Engineer: The target is an immunoglobulin domain-containing protein from Eleutherodactylus coqui, possibly just one domain of it: MKNLKGWSPVRASVAFFTLCLIHQVHQNKGIILLVQEPIINATVTQNVLLSVDYTSNGTPSIQWQYMSSWKSQCIIEWKVNSYVNISASYAGRVHKFENGSIQLQNVEVRDTGFYMITVSDDFGSTKQSTIILNVHGRNSLLLSCRFLPLGLSCHRFFS

The starting design is a 65-residue minibinder: SEIEEALRKAREAIENGEDPFEIMKMLVIILQMVKESGSEEDKEKLYQVLKTFYDKVMNDELNDQ

Folding the sequences together gives this model.
Amino acid sequence: MKNLKGWSPVRASVAFFTLCLIHQVHQNKGIILLVQEPIINATVTQNVLLSVDYTSNGTPSIQWQYMSSWKSQCIIEWKVNSYVNISASYAGRVHKFENGSIQLQNVEVRDTGFYMITVSDDFGSTKQSTIILNVHGRNSLLLSCRFLPLGLSCHRFFS
Amino acid sequence: SEIEEALRKAREAIENGEDPFEIMKMLVIILQMVKESGSEEDKEKLYQVLKTFYDKVMNDELNDQ
Repeated sequence: MKNLKGWSPVRASVAFFTLCLIHQVHQNKGIILLVQEPIINATVTQNVLLSVDYTSNGTPSIQWQYMSSWKSQCIIEWKVNSYVNISASYAGRVHKFENGSIQLQNVEVRDTGFYMITVSDDFGSTKQSTIILNVHGRNSLLLSCRFLPLGLSCHRFFS
Repeated sequence: SEIEEALRKAREAIENGEDPFEIMKMLVIILQMVKESGSEEDKEKLYQVLKTFYDKVMNDELNDQ
């Protein structure tokens, strides 16, 4: 009964994100999507490569979305030799690559969040992956642990 | 295993009502680990953790102001 009414933006965004991850657990075959670096740490003003690579049959469409606990937003969508659609809020800030990667230019702290790529082929198959981007200001180096922010043991990553 | 330990930490974070954004980061990392080297059993365990988180998100906002 309370499906659409009463939902806060946070609840809606987190629920949508979680459903996307559930989809990624049991994705269909036919598309190979590789994520080179699933967690990226950057400093404000840097240009950041959200690096992937895909293999599929035909000419797939590729979509990148930004997500946080607060919102989700399309960044760019394209299909080779067909169309390119760039969200107005990312115009001039995003460059696409043939392998599915994008470069996000001149990042700010507000760019912190989840970046989901979706690759869709002409046969109805899709593949999704998520990259975490953490953007720090110059002073955040002094305030943060120099290790992963997610509670995993720093010794395991730097030993 | 490394996947099992990460799943345990995620379950604890969800049970303790930690920040949803931090939990989302944990789940993305675990998903990547499972995609790279996880068994079908690991996938099922991750699915159950994701479902638990989803159910808690759907219920906890109704109990808050």

Where does it sit?

Analyst: Its second and third helices cover a largely hydrophobic site. The second lies against target strand residues F114, T130 and I132 and reaches the P38 and L150 loops. The third follows a target helix from R11 to V25. All structures and outcomes here are model predictions, untested by experiment.

Engineer: Binder V57, in the third helix, rests against target R11 and V14. What's your best estimate: does V57I strengthen, weaken or preserve binding?

Analyst: Weakens, by this estimate. The variant has no reliable modelled placement, so I can only guess that the extra methyl crowds the target helix. V57 stays.

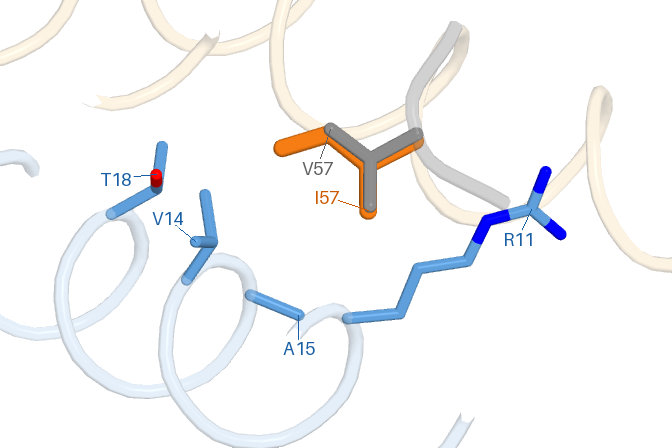
V57I near target R11, V14, A15 and T18, with the old side chain gray, the new one orange and target residues blue. Only one of the repeated predictions is pictured each time, with dashes for its possible hydrogen bonds; the description keeps to bonds found in a majority of the models.

Engineer: In the binder's second helix, P20 grazes target V14 and Q32 meets target P38. Assume P20K+Q32H were introduced. Is binding predicted to drop?

Analyst: No, it's predicted to rise, and this becomes the running best. K20 has no lasting target contact, while H32 touches target V35 and P38 and hydrogen-bonds to the T130 backbone. The ring may suit that spot, and removing proline may steady the helix, but neither mutation can take the credit alone.

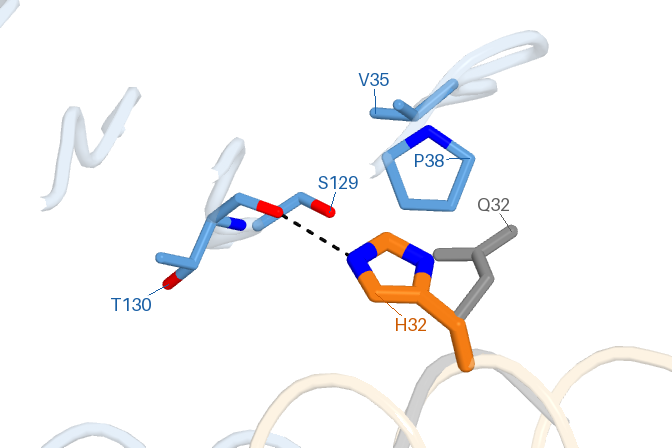
Q32H with target V35, P38, S129 and T130.

Engineer: Binder M33, on that helix, only brushes target L152. How's binding affected by M33L?

Analyst: It isn't, really, in the prediction. Leucine skims target L152 and F157, so this probably just exchanges one peripheral hydrophobic group for another. M33 stays.

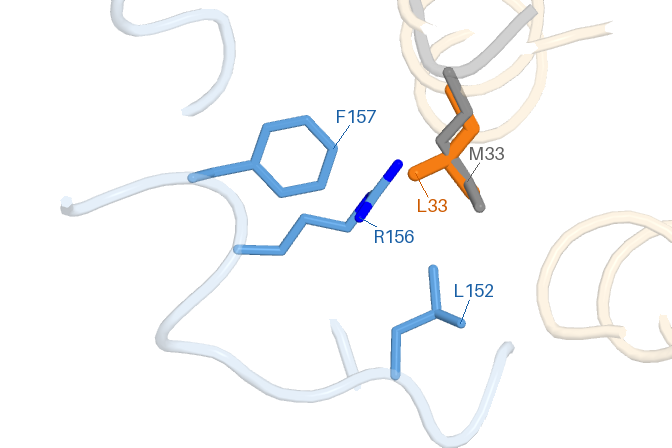
M33L with target L152, R156 and F157.

Engineer: Binder L50, in the third helix, sits against target L21 and I22. Characterise the effect of L50F.

Analyst: Unfavourable: predicted binding suffers. The ring also reaches target V25, but the binder's E2, K9 and M26 lose their contacts with the target loop spanning P149 to L152. The added bulk may shift the whole binder. L50 stays.

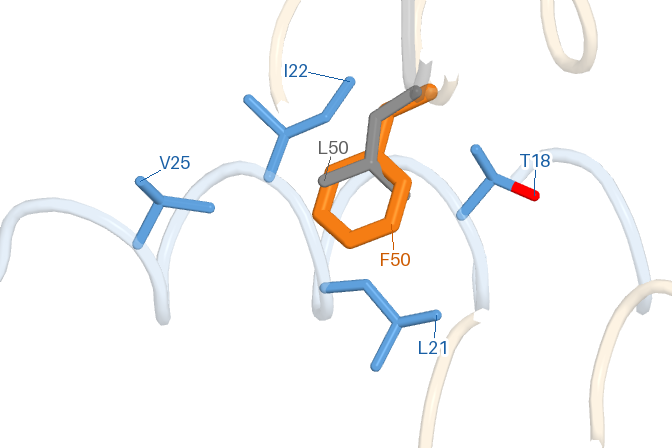
L50F with target T18, L21, I22 and V25.

Engineer: Binder V28, in the second helix, nestles among target L21, F114, T130 and I132. Does V28A leave binding unchanged?

Analyst: No, predicted binding goes down sharply, and no dependable pose emerges. Alanine presumably leaves a hollow where the target's helix and strands meet. V28 stays.

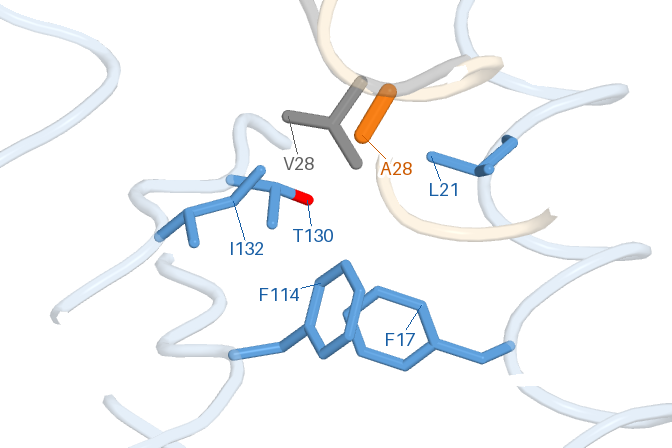
V28A with target F17, L21, F114, T130 and I132.

Engineer: Binder D60, in the tail loop, makes a backbone hydrogen bond to target R11. Would you estimate that D60G strengthens, weakens or preserves binding?

Analyst: Strengthens, by this estimate, so it joins the running best. G60 hardly touches R11, but the backbone of binder V57 now bonds to that arginine. Glycine's flexibility may let the end of the helix settle against it.

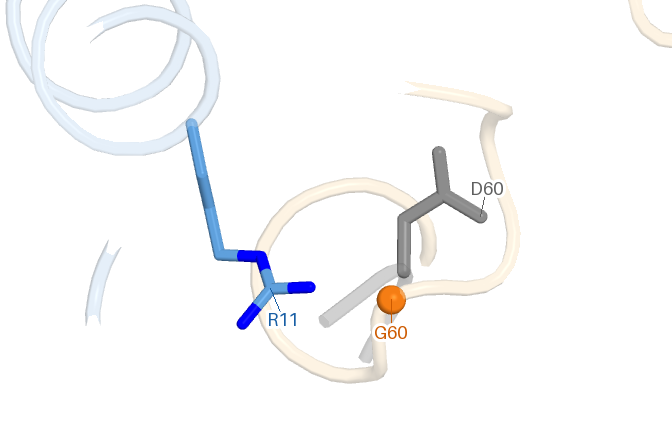
D60G with target R11.

Engineer: Binder L31, in the second helix, contacts target Q24 and V25. With L31Y, is binding predicted to drop?

Analyst: Yes, predicted to drop a long way. The complex can't be modelled with confidence. A plausible reading is that tyrosine is too large and rigid for the space beside the target helix. L31 stays.

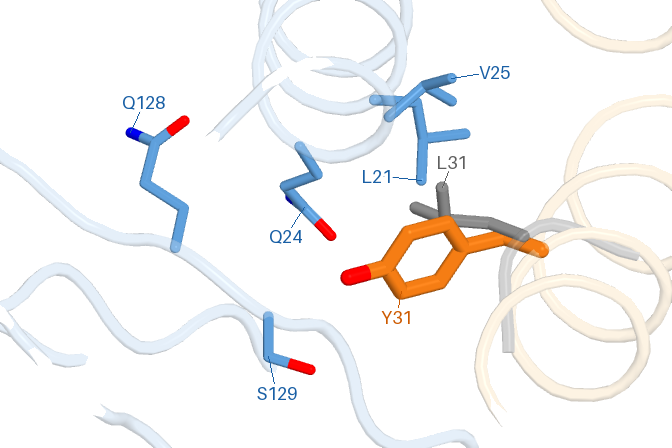
L31Y with target L21, Q24, V25, Q128 and S129.

Engineer: Binder Y47, in the third helix, leans on target I22. How's binding affected by Y47L?

Analyst: Positively, in the model, and it's carried forward. Leucine keeps I22 and adds target V25. Its compact, branched side chain probably fits these aliphatic neighbours more closely than a flat ring with a hydroxyl does.

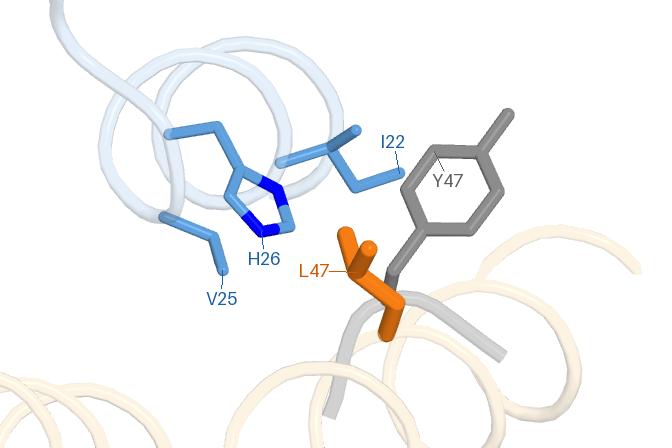
Y47L with target I22, V25 and H26.

Engineer: Binder L27, in the second helix, has only glancing contact with target L21. Characterise the effect of L27Y.

Analyst: Unfavourable: binding is expected to suffer. Tyrosine makes the same marginal contact, so the interface doesn't explain the loss. It might disturb the binder's own packing. L27 stays.

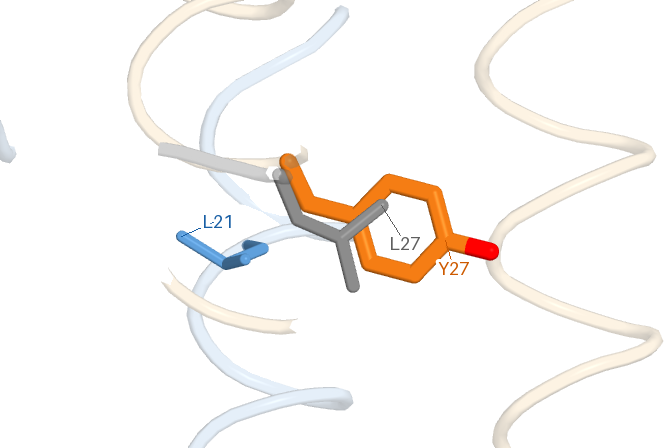
L27Y with target L21.

Engineer: Binder K9, in the first helix, currently has no persistent target contact, while V28 touches target F17, L21, F114, T130 and I132. Does K9R+V28I leave binding unchanged?

Analyst: No, computed binding goes down steeply. R9 reaches target L150, and I28 keeps valine's neighbours. Isoleucine may overfill an enclosed pocket, though the pairing prevents blaming either mutation. Neither is kept.

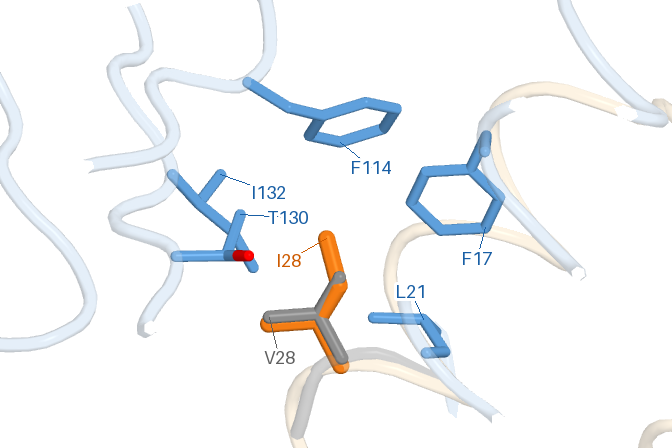
V28I with target F17, L21, F114, T130 and I132.

Engineer: Binder D64, in the tail, just grazes target V10. Your best estimate for D64Y: stronger, weaker or preserved binding?

Analyst: Preserved, by this estimate. Tyrosine finds no stable partner on the target, probably because this end of the chain lies outside the interface proper. D64 stays.

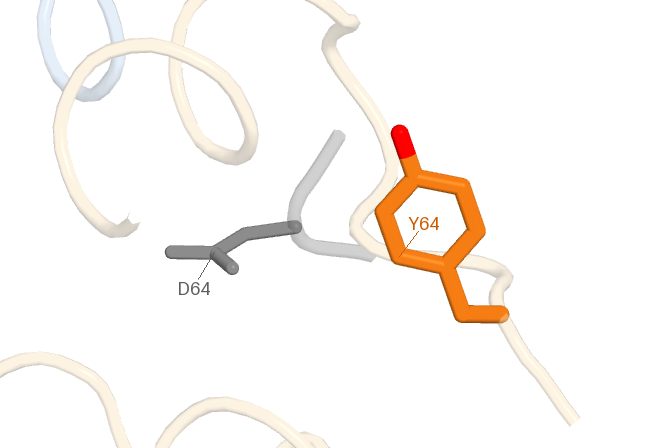
D64Y, with the old binder laid onto the new pose and no target residue close enough to draw.

Engineer: Binder K35, in the second helix, touches target Q24 and hydrogen-bonds to the Q128 backbone. Assume K35S were introduced. Is binding predicted to drop?

Analyst: No, it's predicted to rise, giving a new running best. Serine holds on to neither partner, so the contacts don't account for the gain. Perhaps pinning down a long, charged lysine costs more than its hydrogen bond returns.

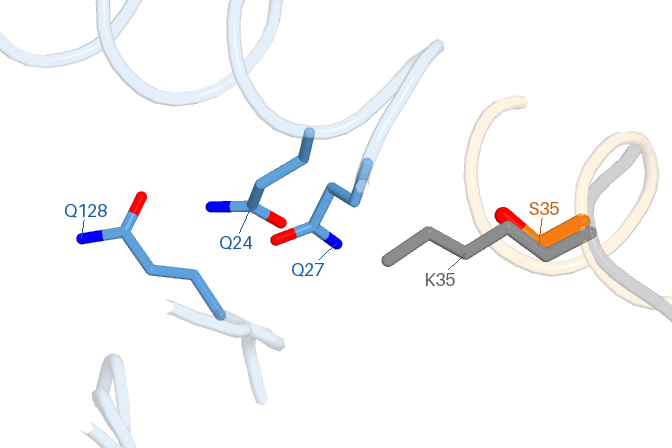
K35S with target Q24, Q27 and Q128.

Engineer: Binder H32 touches target V35 and P38 and bonds to the T130 backbone, while L62, in the tail, has no regular target contact. How's binding affected by H32Q+L62A?

Analyst: Negatively, and by a large predicted margin. Q32 keeps P38 and the hydrogen bond but loses V35, and A62 stays clear of the target. That is consistent with histidine's ring mattering, but L62A could also contribute. Both are dropped.

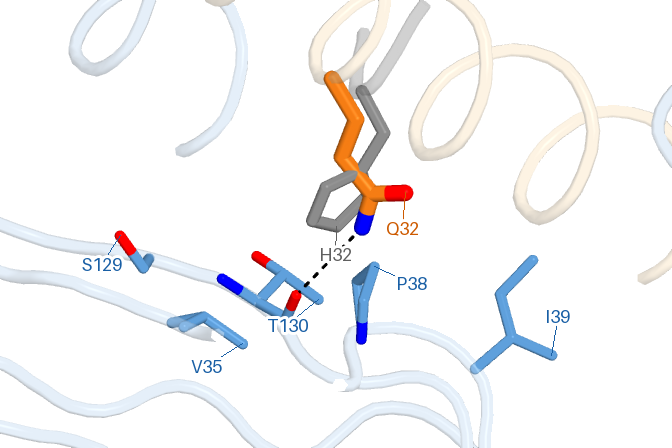
H32Q with target V35, P38, I39, S129 and T130.

Engineer: Binder M24, in the second helix, spans target V14, F17, S69 and F114. Characterise the effect of M24V.

Analyst: Very unfavourable: modelled binding suffers heavily. Valine retains F17 and F114 but loses V14 and S69. Binder F21 also moves off target T112 and G113 toward V10, V14 and S68. Methionine's reach seems needed to bridge this space and keep its neighbour seated. M24 stays.

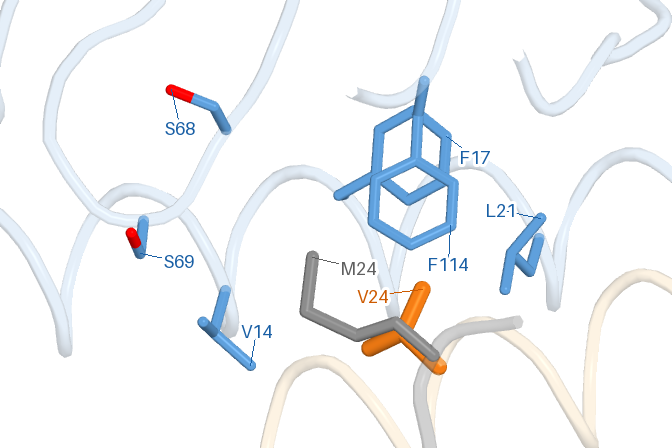
M24V with target V14, F17, L21, S68, S69 and F114.

Engineer: Take binder V28 again, surrounded by target F17, L21, F114, T130 and I132. On the present running best, does V28A leave binding unchanged?

Analyst: No, predicted binding goes down, though less severely than before. This time there is a pose to read: alanine touches F114 and I132 but loses F17, L21 and T130. That supports the idea of an underfilled pocket. V28 stays.

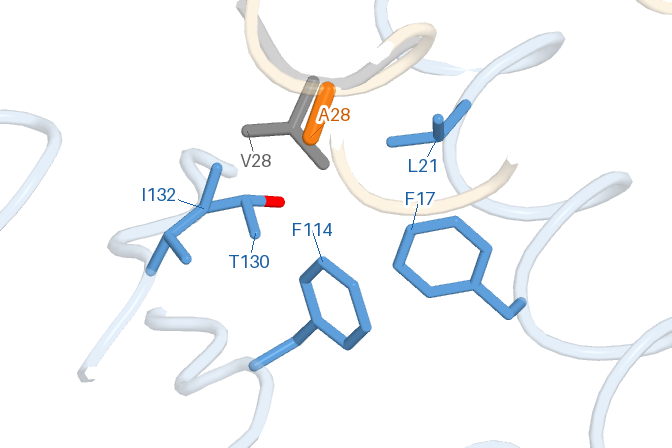
V28A with target F17, L21, F114, T130 and I132.

Engineer: Binder H32 still lies against target V35 and P38, bonded to the T130 backbone. Do you estimate that H32W strengthens, weakens or preserves binding?

Analyst: Weakens it greatly, by this estimate. Tryptophan touches V35 and P38, but its hydrogen bond goes to the V35 backbone instead of T130. Binder F21, K43 and L50 also lose contact with target T112, H26 and T18 respectively, suggesting that the larger ring levers the binder out of position. H32 stays.

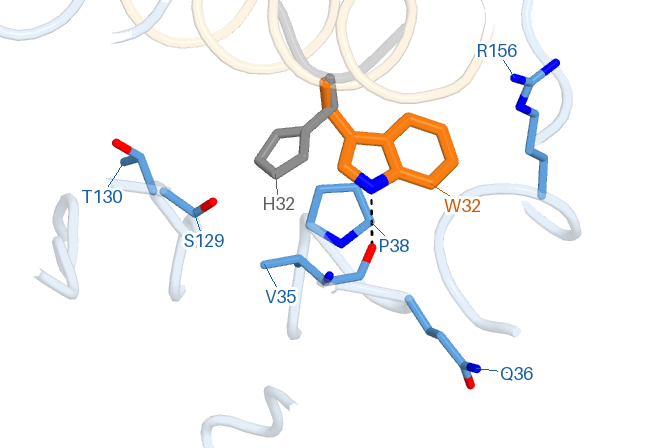
H32W with target V35, Q36, P38, S129, T130 and R156.

Engineer: Binder E22, in the second helix, has no sustained contact with the target. With E22N, is binding predicted to drop?

Analyst: Yes, predicted to drop. Asparagine doesn't engage the target either, and binder K25 even gains a hydrogen bond to target N134, so the contacts offer no explanation. Asparagine's poorer helix propensity is one possibility. E22 stays.

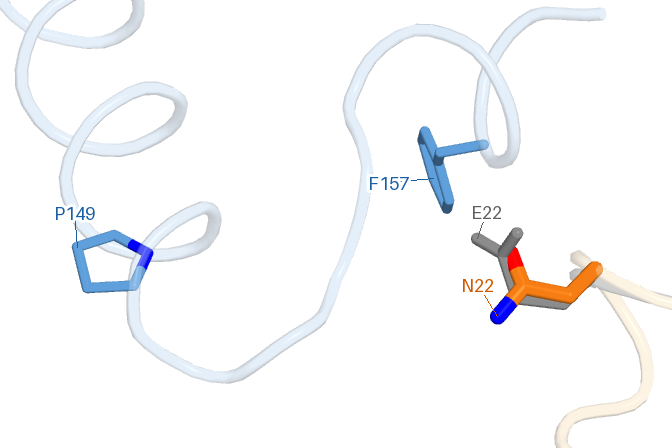
E22N with target P149 and F157.

Engineer: Binder I30, on the same helix, lightly brushes target L150. How's binding affected by I30V?

Analyst: Hardly at all, as modelled. Valine gives up that faint contact, which apparently contributes little. I30 stays.

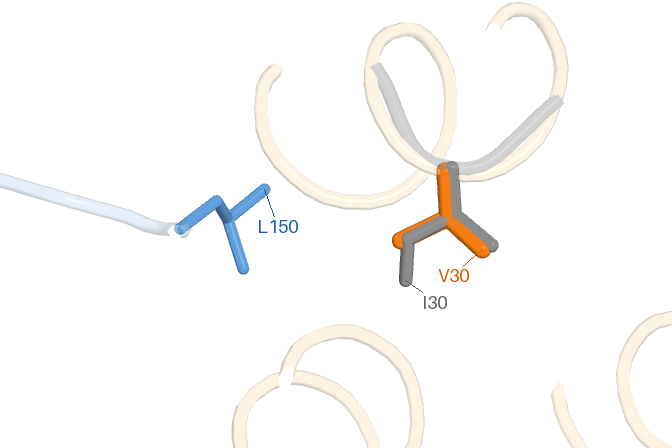
I30V with target L150.

Engineer: Which design comes out best overall?

Analyst: The one carrying P20K+Q32H+K35S+Y47L+D60G. Its predicted binding is far better than the start's, and its interface is modelled with confidence: SEIEEALRKAREAIENGEDKFEIMKMLVIILHMVSESGSEEDKEKLLQVLKTFYDKVMNGELNDQ

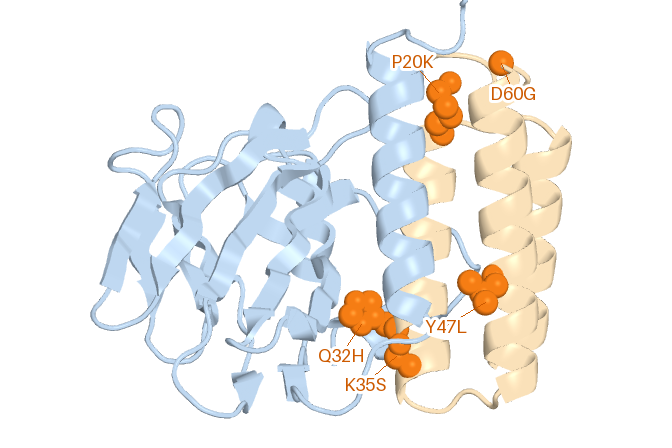
The whole final complex, with the target pale blue, the binder pale orange and side chains that differ from the start as orange spheres.

Engineer: So what does this target want from a binder?

Analyst: The predictions favour closely sized hydrophobic side chains. On the binder's second helix, that means a long methionine at 24 bridging target V14, F17, S69 and F114, valine at 28 between the target's helix and strands, and leucine at 31 beside target Q24 and V25. Histidine is the best-supported choice at 32, pairing a small ring against target V35 and P38 with a bond to the T130 backbone. Binder F21, K25 and I29 cover the neighbouring strand surface, though they are never varied.

On the binder's third helix, the predictions favour leucines at 47 and 50 and valine at 57 along the target helix, with the unvaried F53 and Y54 between them. At the edges, they prefer serine at 35 and glycine at 60, while the mutations at 30, 33 and 64 make little difference.

They argue against shrinking binder positions 24 or 28, putting larger aromatics at 27, 31, 32 or 50, and using isoleucine at 57 or asparagine at 22. Extra contacts alone don't ensure better predicted binding here: the favoured side chains appear to fill their space without displacing the rest of the binder.